The target is a four-helix bundle protein from the Patescibacteria group.

Target sequence: MQDTQFHKELYELMDRYVNRVYDASKKFPKDELFGVTSQLRRAALSVVLNYIEGYARQRNAVLKNFLETSYGSLKESKYLIDFSFGRKYINDMEHKELIEFNDRIGRMLWGIFTKL

Starting nanobody, numbered sequentially along the chain: EVQLVESGGGLVQPGGSLRLSCAASGRGFSINIMAWYRQAPGKGRELVAGIDLYGTTIYADSVKGRFTISRDNAKNTLYLQMNSLRPEDTAVYYCAADVFRRDPDTGPWRDSYNYWGQGTLVTVSS

Predicted starting complex, target first:
């Protein structure tokens, strides 16, 4: 079970990450609307939504399933961010900022896994 | 299951106006992005307008200034206000949505699906 301060910090970080993904993807090409734009946004939303579900339930097996899915979605979103950078859809600053969020969230999620 | 049902198509004279609606129904979903596409006879399907969860819109260059996309989140309904219609706007108009769903067995949020409506015909002719 995670302490309240750790949960608040992780939730806030995930929320900021999702919002920054939405902001950065607003300018993606129109033909990506149901391509990279939707896939990246879905992956980012999945990170926070599955974390919330797992935290709310707190039974070991259920918690682990939601957290594993959150972590998997985090990895998926990292690939899509790197792909978007390679396509020039986001600039260096946006890429660095999003990757920093992603890495920090990943370390915190991994910390939870090591205590299960 | 998510269903998208378009309405509001019809015959209109050049320069006229028409408002299309697309109602989304179903359970256990959240709509990420909604859009209108159109397909004229003998042509491919093209994006007309899209709107995201926050209300940010995009438009095809051919419709900018004439069409307005909007959504009513309480009703899960998408609208397309079409003004100053031209013969080249003649097409079947399709509603599309990127829908985020949970695993049916109360599992994690994993899946997204693109759903399409059946289309509504708009004819702009004298």
């Amino acid at each position: 079970m995670q302490d309240t301060q750790f949960h608040k910090e992780l939730y806030e970080l995930m929320d900021r990450y999702v919002n920054r993904v939405y902001d950065a993807s607003k300018k993606f090409p129109k033909d990506e609307l149901f391509g990279v734009t939707s896939q990246l946004r879905r992956a980012a939303l999945s990170v926070v939504l599955n974390y919330i579900e797992g935290y709310a339930r707190q039974r070991n097996a259920v918690l682990k399933n939601f957290l594993e899915t959150s972590y998997g979605s985090l990895k998926e979103s990292k690939y899509l961010i790197d792909f978007s950078f390679g396509r020039k859809y986001i600039n260096d600053m946006e890429h660095k900022e999003l990757i920093e969020f992603n890495d920090r969230i990943g370390r915190m999620l991994w910390g939870i896994f090591t205590k299960l | 299951e998510v269903q998208l049902v378009e309405s509001g198509g019809g015959l209109v004279q050049p320069g006229g106006s028409l408002r299309l609606s697309c109602a989304a129904s179903g359970r256990g979903f959240s709509i990420n992005i909604m859009a209108w596409y159109r397909q004229a006879p003998g042509k491919g399907r093209e994006l007309v307008a899209g709107i995201d969860l926050y209300g940010t819109t995009i438009y095809a260059d051919s419709v900018k200034g004439r069409f307005t996309i909007s959504r009513d989140n309480a009703k899960n309904t998408l609208y397309l206000q079409m003004n100053s219609l031209r013969p080249e706007d003649t097409a079947v108009y399709y509603c599309a949505a990127d829908v985020f769903r949970r695993d049916p067995d109360t599992g994690p949020w994993r899946d997204s699906y693109n759903y399409w409506g059946q289309g509504t015909l708009v004819t702009v002719s004298s």

Nothing here was measured in a lab: the structures and all effects on binding are a model's predictions.

The first variant makes the change Pro108Gly in the binder's CDR3 loop, and it ranks lower than the starting design, which remains the reference. Glycine frees a backbone that proline restrains, so a floppier loop may be to blame. Neither design has a reliable placement on the target, however, so contacts cannot confirm this.

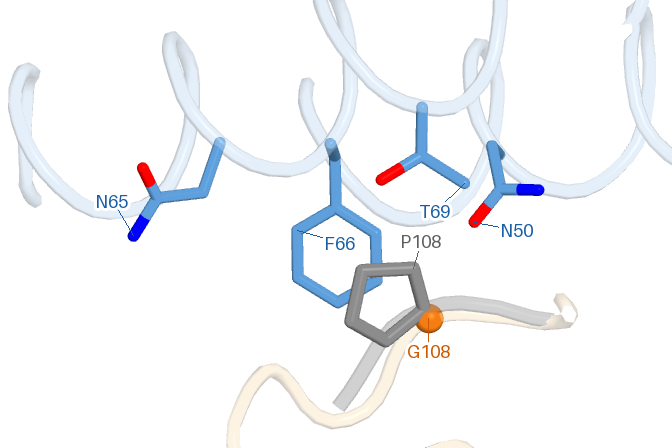
Pro108Gly, with the old side chain in gray, the new residue in orange, and target residues Asn50, Asn65, Phe66 and Thr69 in blue. In every panel, a dashed line is a polar contact in that particular model; the text counts only contacts that most of the models share.

With Ile33Val in CDR1, computed binding goes down. Valine keeps the branched, hydrophobic character of isoleucine but is one carbon smaller. The binding geometry is uncertain before and after, so the loss cannot be traced to a particular contact.

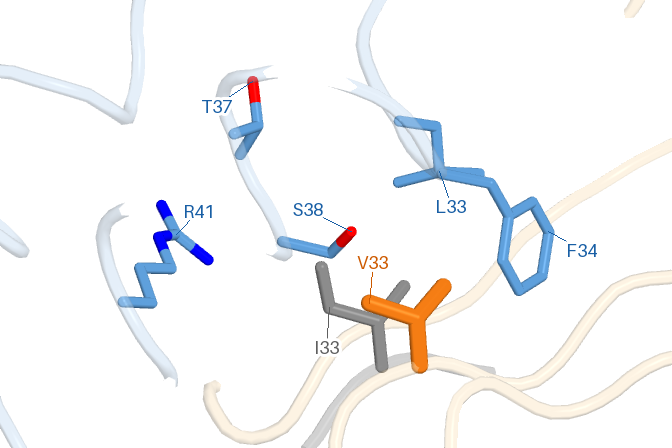
Ile33Val, shown with target residues Leu33, Phe34, Thr37, Ser38 and Arg41.

Ala96Leu, at the base of CDR3, ranks about level with the reference and is not kept. Leucine adds considerable hydrophobic bulk, but the model still cannot settle where the nanobody sits.

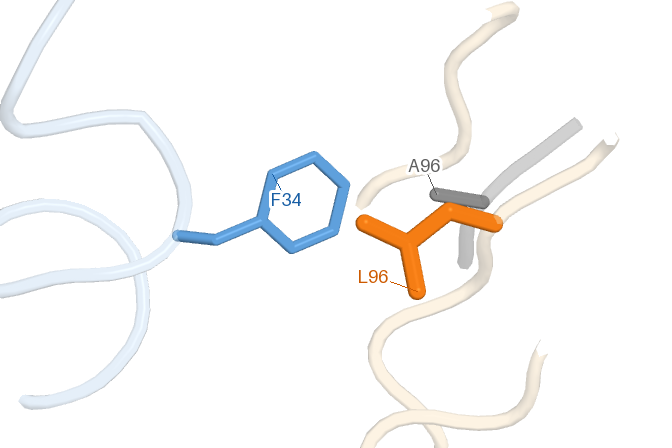
Ala96Leu beside the target's Phe34.

The CDR3 pair Asp98Ile + Gly107Ile gives a poorer predicted binder. One change removes a negative charge, and the other puts a branched side chain at a flexible position. With no trustworthy complex, this variant alone cannot say which matters.

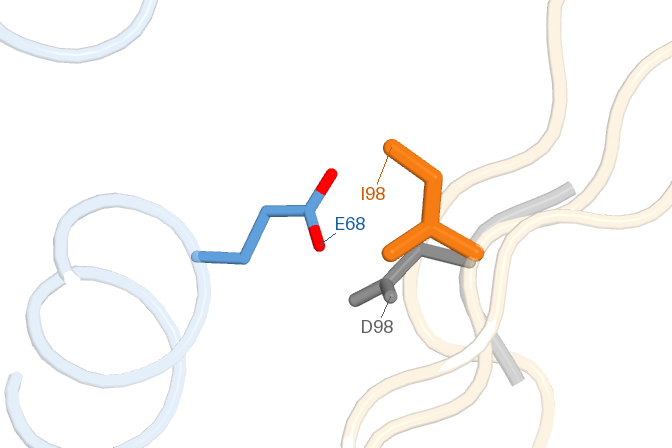
Asp98Ile with the target's Glu68, the old binder overlaid on the new pose.

Thr106Ser + Ser112Thr, also in CDR3, ranks lower. Both positions keep a hydroxyl, with the first losing a methyl group and the second gaining one. The docking remains unresolved and offers no explanation for the drop.

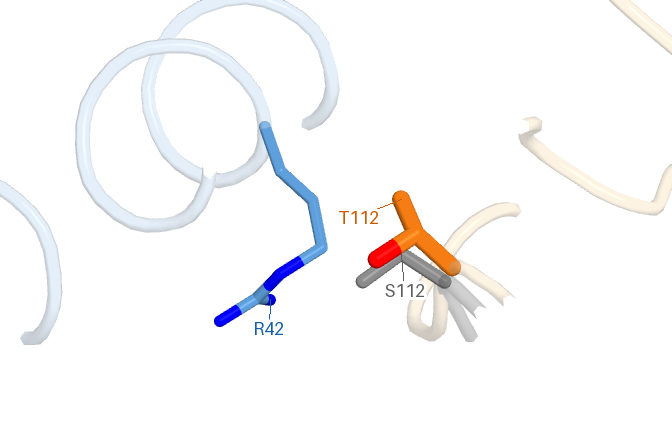
Ser112Thr near the target's Arg42.

Met34Thr in CDR1 leaves computed binding about where it was. A long, nonpolar side chain becomes short and polar without producing a definite binding mode, and methionine stays.

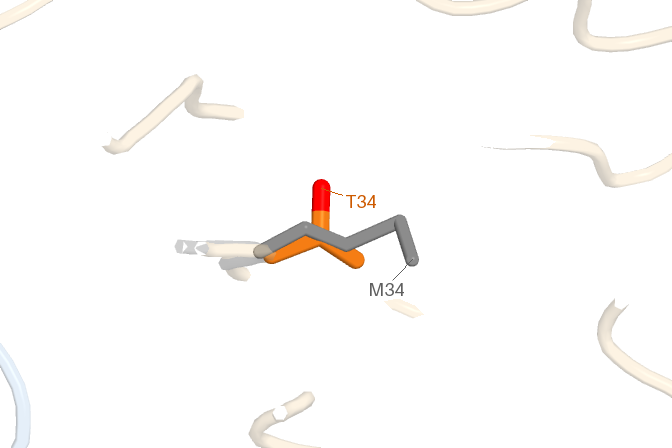
Met34Thr, with no target residue near enough to draw.

Met34Tyr, at the same position, also ranks about the same and is set aside. Since a small residue and a large aromatic one fare alike, this side chain may matter little here, though the placement is too uncertain to be sure.

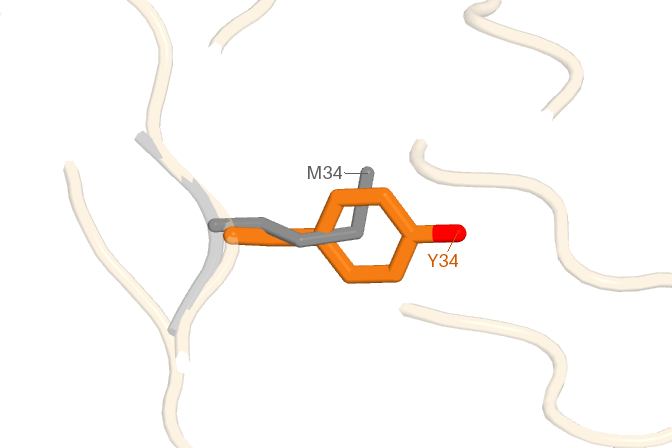
Met34Tyr, with no target residue within drawing range.

On its own, Gly107Ile in CDR3 sends computed binding down. The loop may need glycine's flexibility or small size, although there are no dependable contacts to check. This change could account for the drop with Asp98Ile + Gly107Ile, but that does not show Asp98Ile to be harmless.

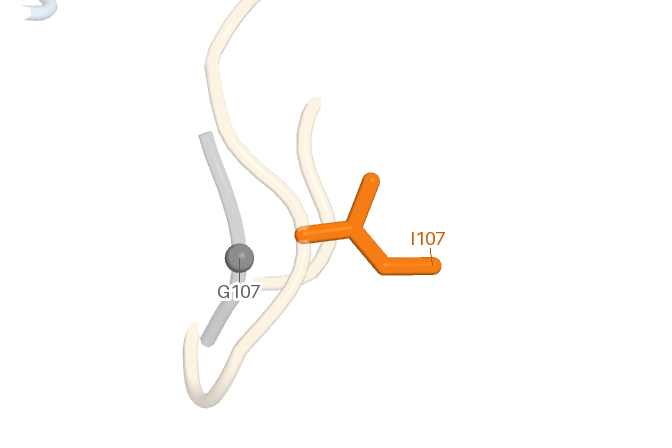
Gly107Ile, with no target residue close enough to show.

Ala35Tyr + Gly107Tyr, spanning CDR1 and CDR3, makes a poorer predicted binder, so the starting design is still the reference. Two very small residues become bulky aromatics, and the complex remains ill defined. Every variant replacing Gly107 has ranked lower, though here Tyr35 could also be responsible.

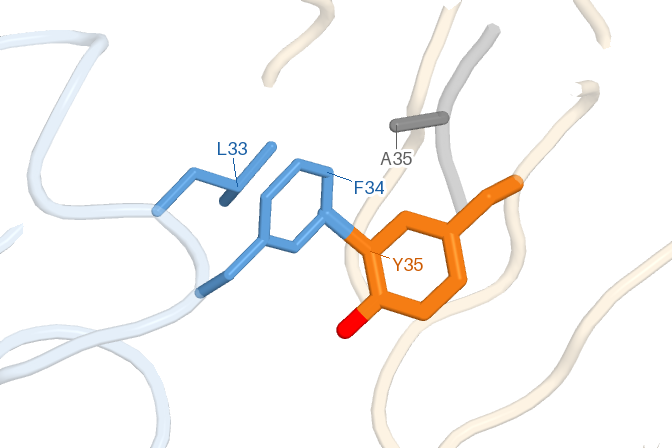
Ala35Tyr with target residues Leu33 and Phe34.

Tyr54Arg in CDR2 ranks higher and becomes the new reference. With tyrosine there was no reliable placement, but the model now seats the nanobody with confidence. Arg54 lies against the target's Tyr22 and forms a salt bridge with its Asp23.

Arginine suits such a spot because it can rest on an aromatic ring while its charged tip pairs with a carboxylate. The target's positive Lys26 is also close, but the favorable contacts appear to outweigh any repulsion.

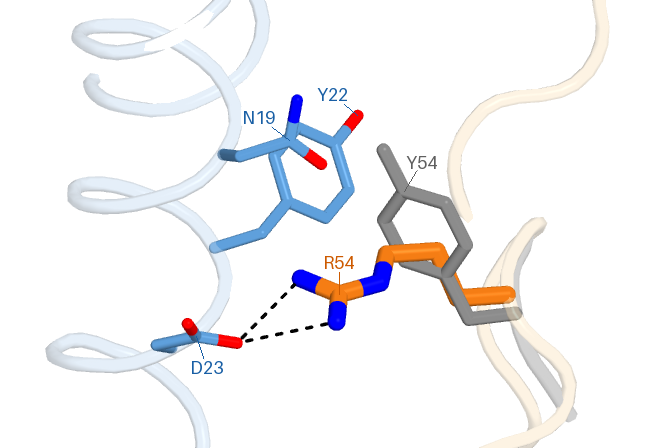
Tyr54Arg with target residues Asn19, Tyr22 and Asp23.

Made on this new reference, Ile33Ser in CDR1 lowers computed binding and is dropped. Isoleucine nestles against the target's Leu33, Phe34 and Ser38, whereas serine only grazes its Phe34 and Arg41. Elsewhere, the binder's Asp98 trades packing against target Ser38 for a hydrogen bond to it, and the binder's Arg102 loses its packing against target Glu53.

The likely cost is leaving a hydrophobic patch poorly covered. That fits the earlier loss with valine, and suggests that size counts here as well as nonpolar character.

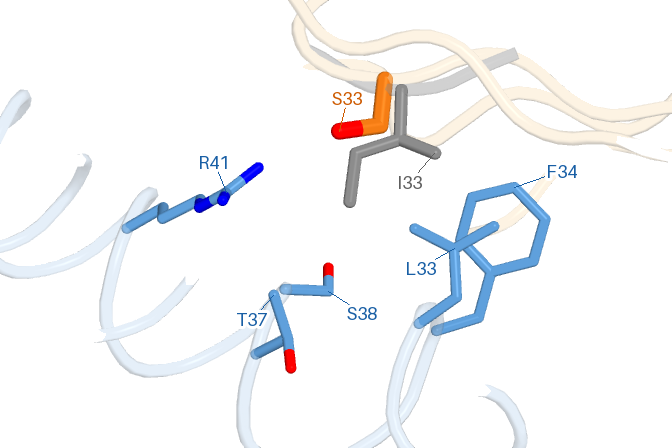
Ile33Ser among target residues Leu33, Phe34, Thr37, Ser38 and Arg41.

With Thr56Asp in CDR2, computed binding goes up, and the change joins Arg54 in the reference. Threonine already rests against the target's Lys26. Aspartate keeps that contact and adds a salt bridge, while the binder's Asn32 gains a hydrogen bond to the backbone of target Ser38. The new charge pair is the simplest explanation, and it may also ease the repulsion between that lysine and the binder's Arg54.

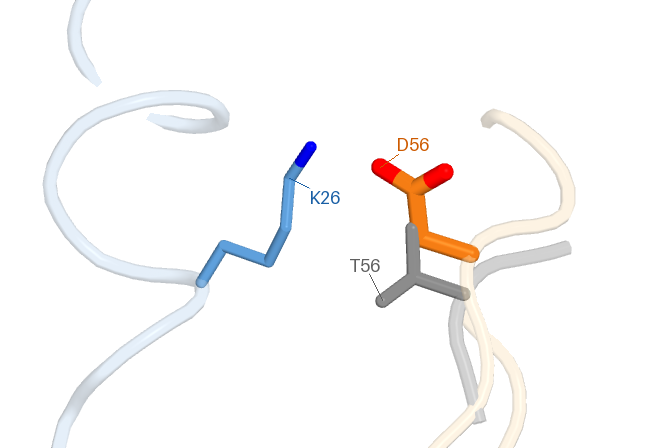
Thr56Asp next to the target's Lys26.

Trp109Tyr in CDR3 makes little difference to the ranking, so tryptophan is retained. Both rings pack against the target's Leu49 and Asn50, and both residues hydrogen bond to Asn50 through their backbone. Tyrosine gives up a backbone hydrogen bond to target Ser46 and a hydrogen bond to target Glu53. The shared aromatic packing therefore seems more important than those lost bonds.

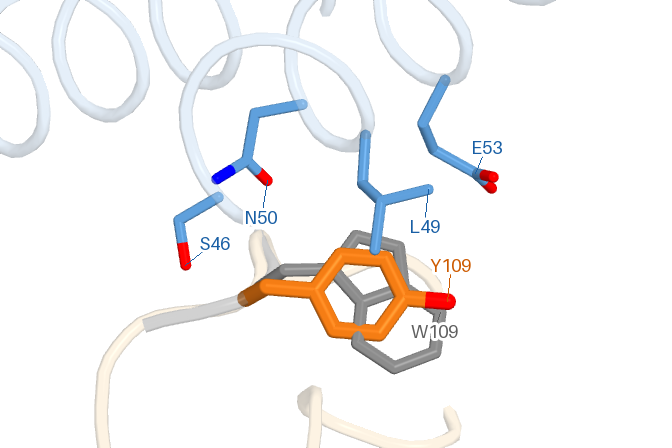
Trp109Tyr with target residues Ser46, Leu49, Asn50 and Glu53.

Further along CDR3, Asp111Leu is neither a better nor a poorer predicted binder, and it is not carried forward. Aspartate only brushes the target's Arg42, and leucine finds no lasting contact. The binder's Arg110 also loses its backbone hydrogen bond to Arg42, at no evident cost. Position 111 probably lies too far toward the edge for a hydrophobic side chain to find a partner.

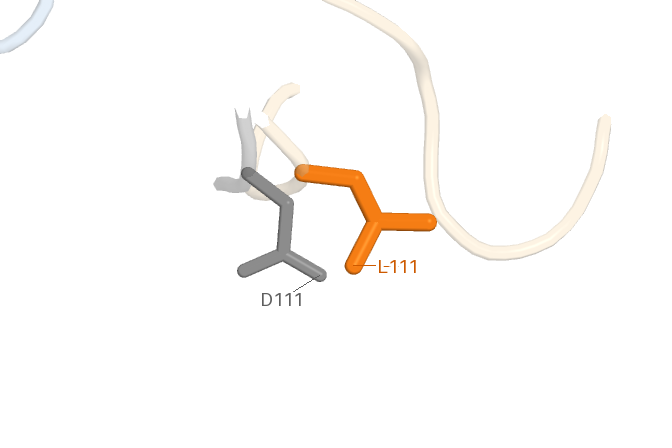
Asp111Leu, with no target residue close enough to appear.

Ser30Ile + Asn114Ile yields a better predicted binder, and both changes are kept. In CDR1, Ser30 has no consistent target contact, while Ile30 reaches the target's Leu49. In CDR3, Asn114 merely skims the target's Phe34, while Ile114 packs against it. The binder's Asp52 meanwhile loses its packing against target Arg41.

Each isoleucine replaces a polar residue and meets a hydrophobic partner, which plausibly explains the gain. Because they arrive together, neither can be credited alone.

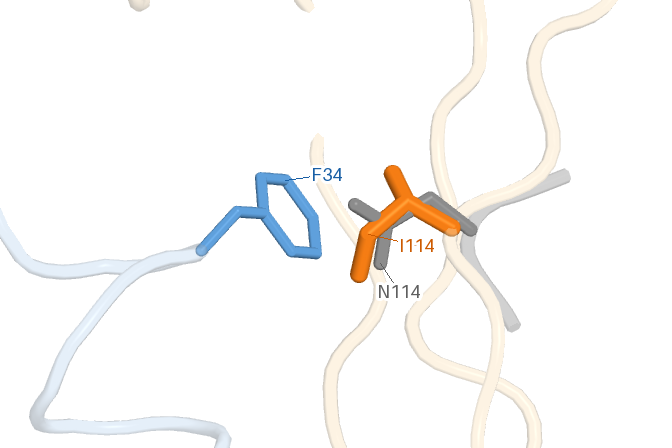
Asn114Ile beside the target's Phe34.

That last variant is the best design overall. It carries Ser30Ile + Tyr54Arg + Thr56Asp + Asn114Ile, ranks far higher than the start, and has a confidently predicted interface.

Final sequence: EVQLVESGGGLVQPGGSLRLSCAASGRGFIINIMAWYRQAPGKGRELVAGIDLRGDTIYADSVKGRFTISRDNAKNTLYLQMNSLRPEDTAVYYCAADVFRRDPDTGPWRDSYIYWGQGTLVTVSS

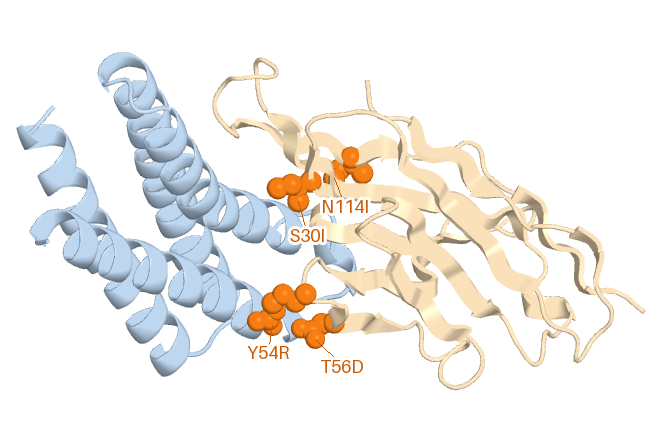
The whole final complex, with the target in pale blue, the binder in pale orange and the side chains that differ from the start as orange spheres.

The predictions favor a binder whose CDR2 matches the target's charges. Arg54 pairs with target Asp23, rests on Tyr22 and hydrogen bonds to Asn19, while Asp56 pairs with target Lys26. Each of these improved the ranking as a single change. The modelled complex also has salt bridges from binder Asp52 to target Arg41 and from binder Arg102 to target Glu53, though neither position was varied.

They also favor hydrophobic cover in two places. The target's Leu33 and Phe34 call for a sizeable nonpolar side chain at binder position 33, and the binder's Ala35, Tyr37, Ala96 and Ile114 gather around the same phenylalanine. The target's Leu49 is met by binder Ile30, Phe100 and an aromatic residue at 109, where tryptophan and tyrosine do about equally well.

The predictions argue against shrinking the binder's Ile33. They also disfavor replacing its Gly107 with a bulky residue or its Pro108 with glycine, although those changes were tried only while the placement was uncertain. In the final complex, that proline sits against target Asn65, Phe66 and Thr69. Extra hydrophobicity with nothing to touch, as at binder position 111, brings no predicted benefit.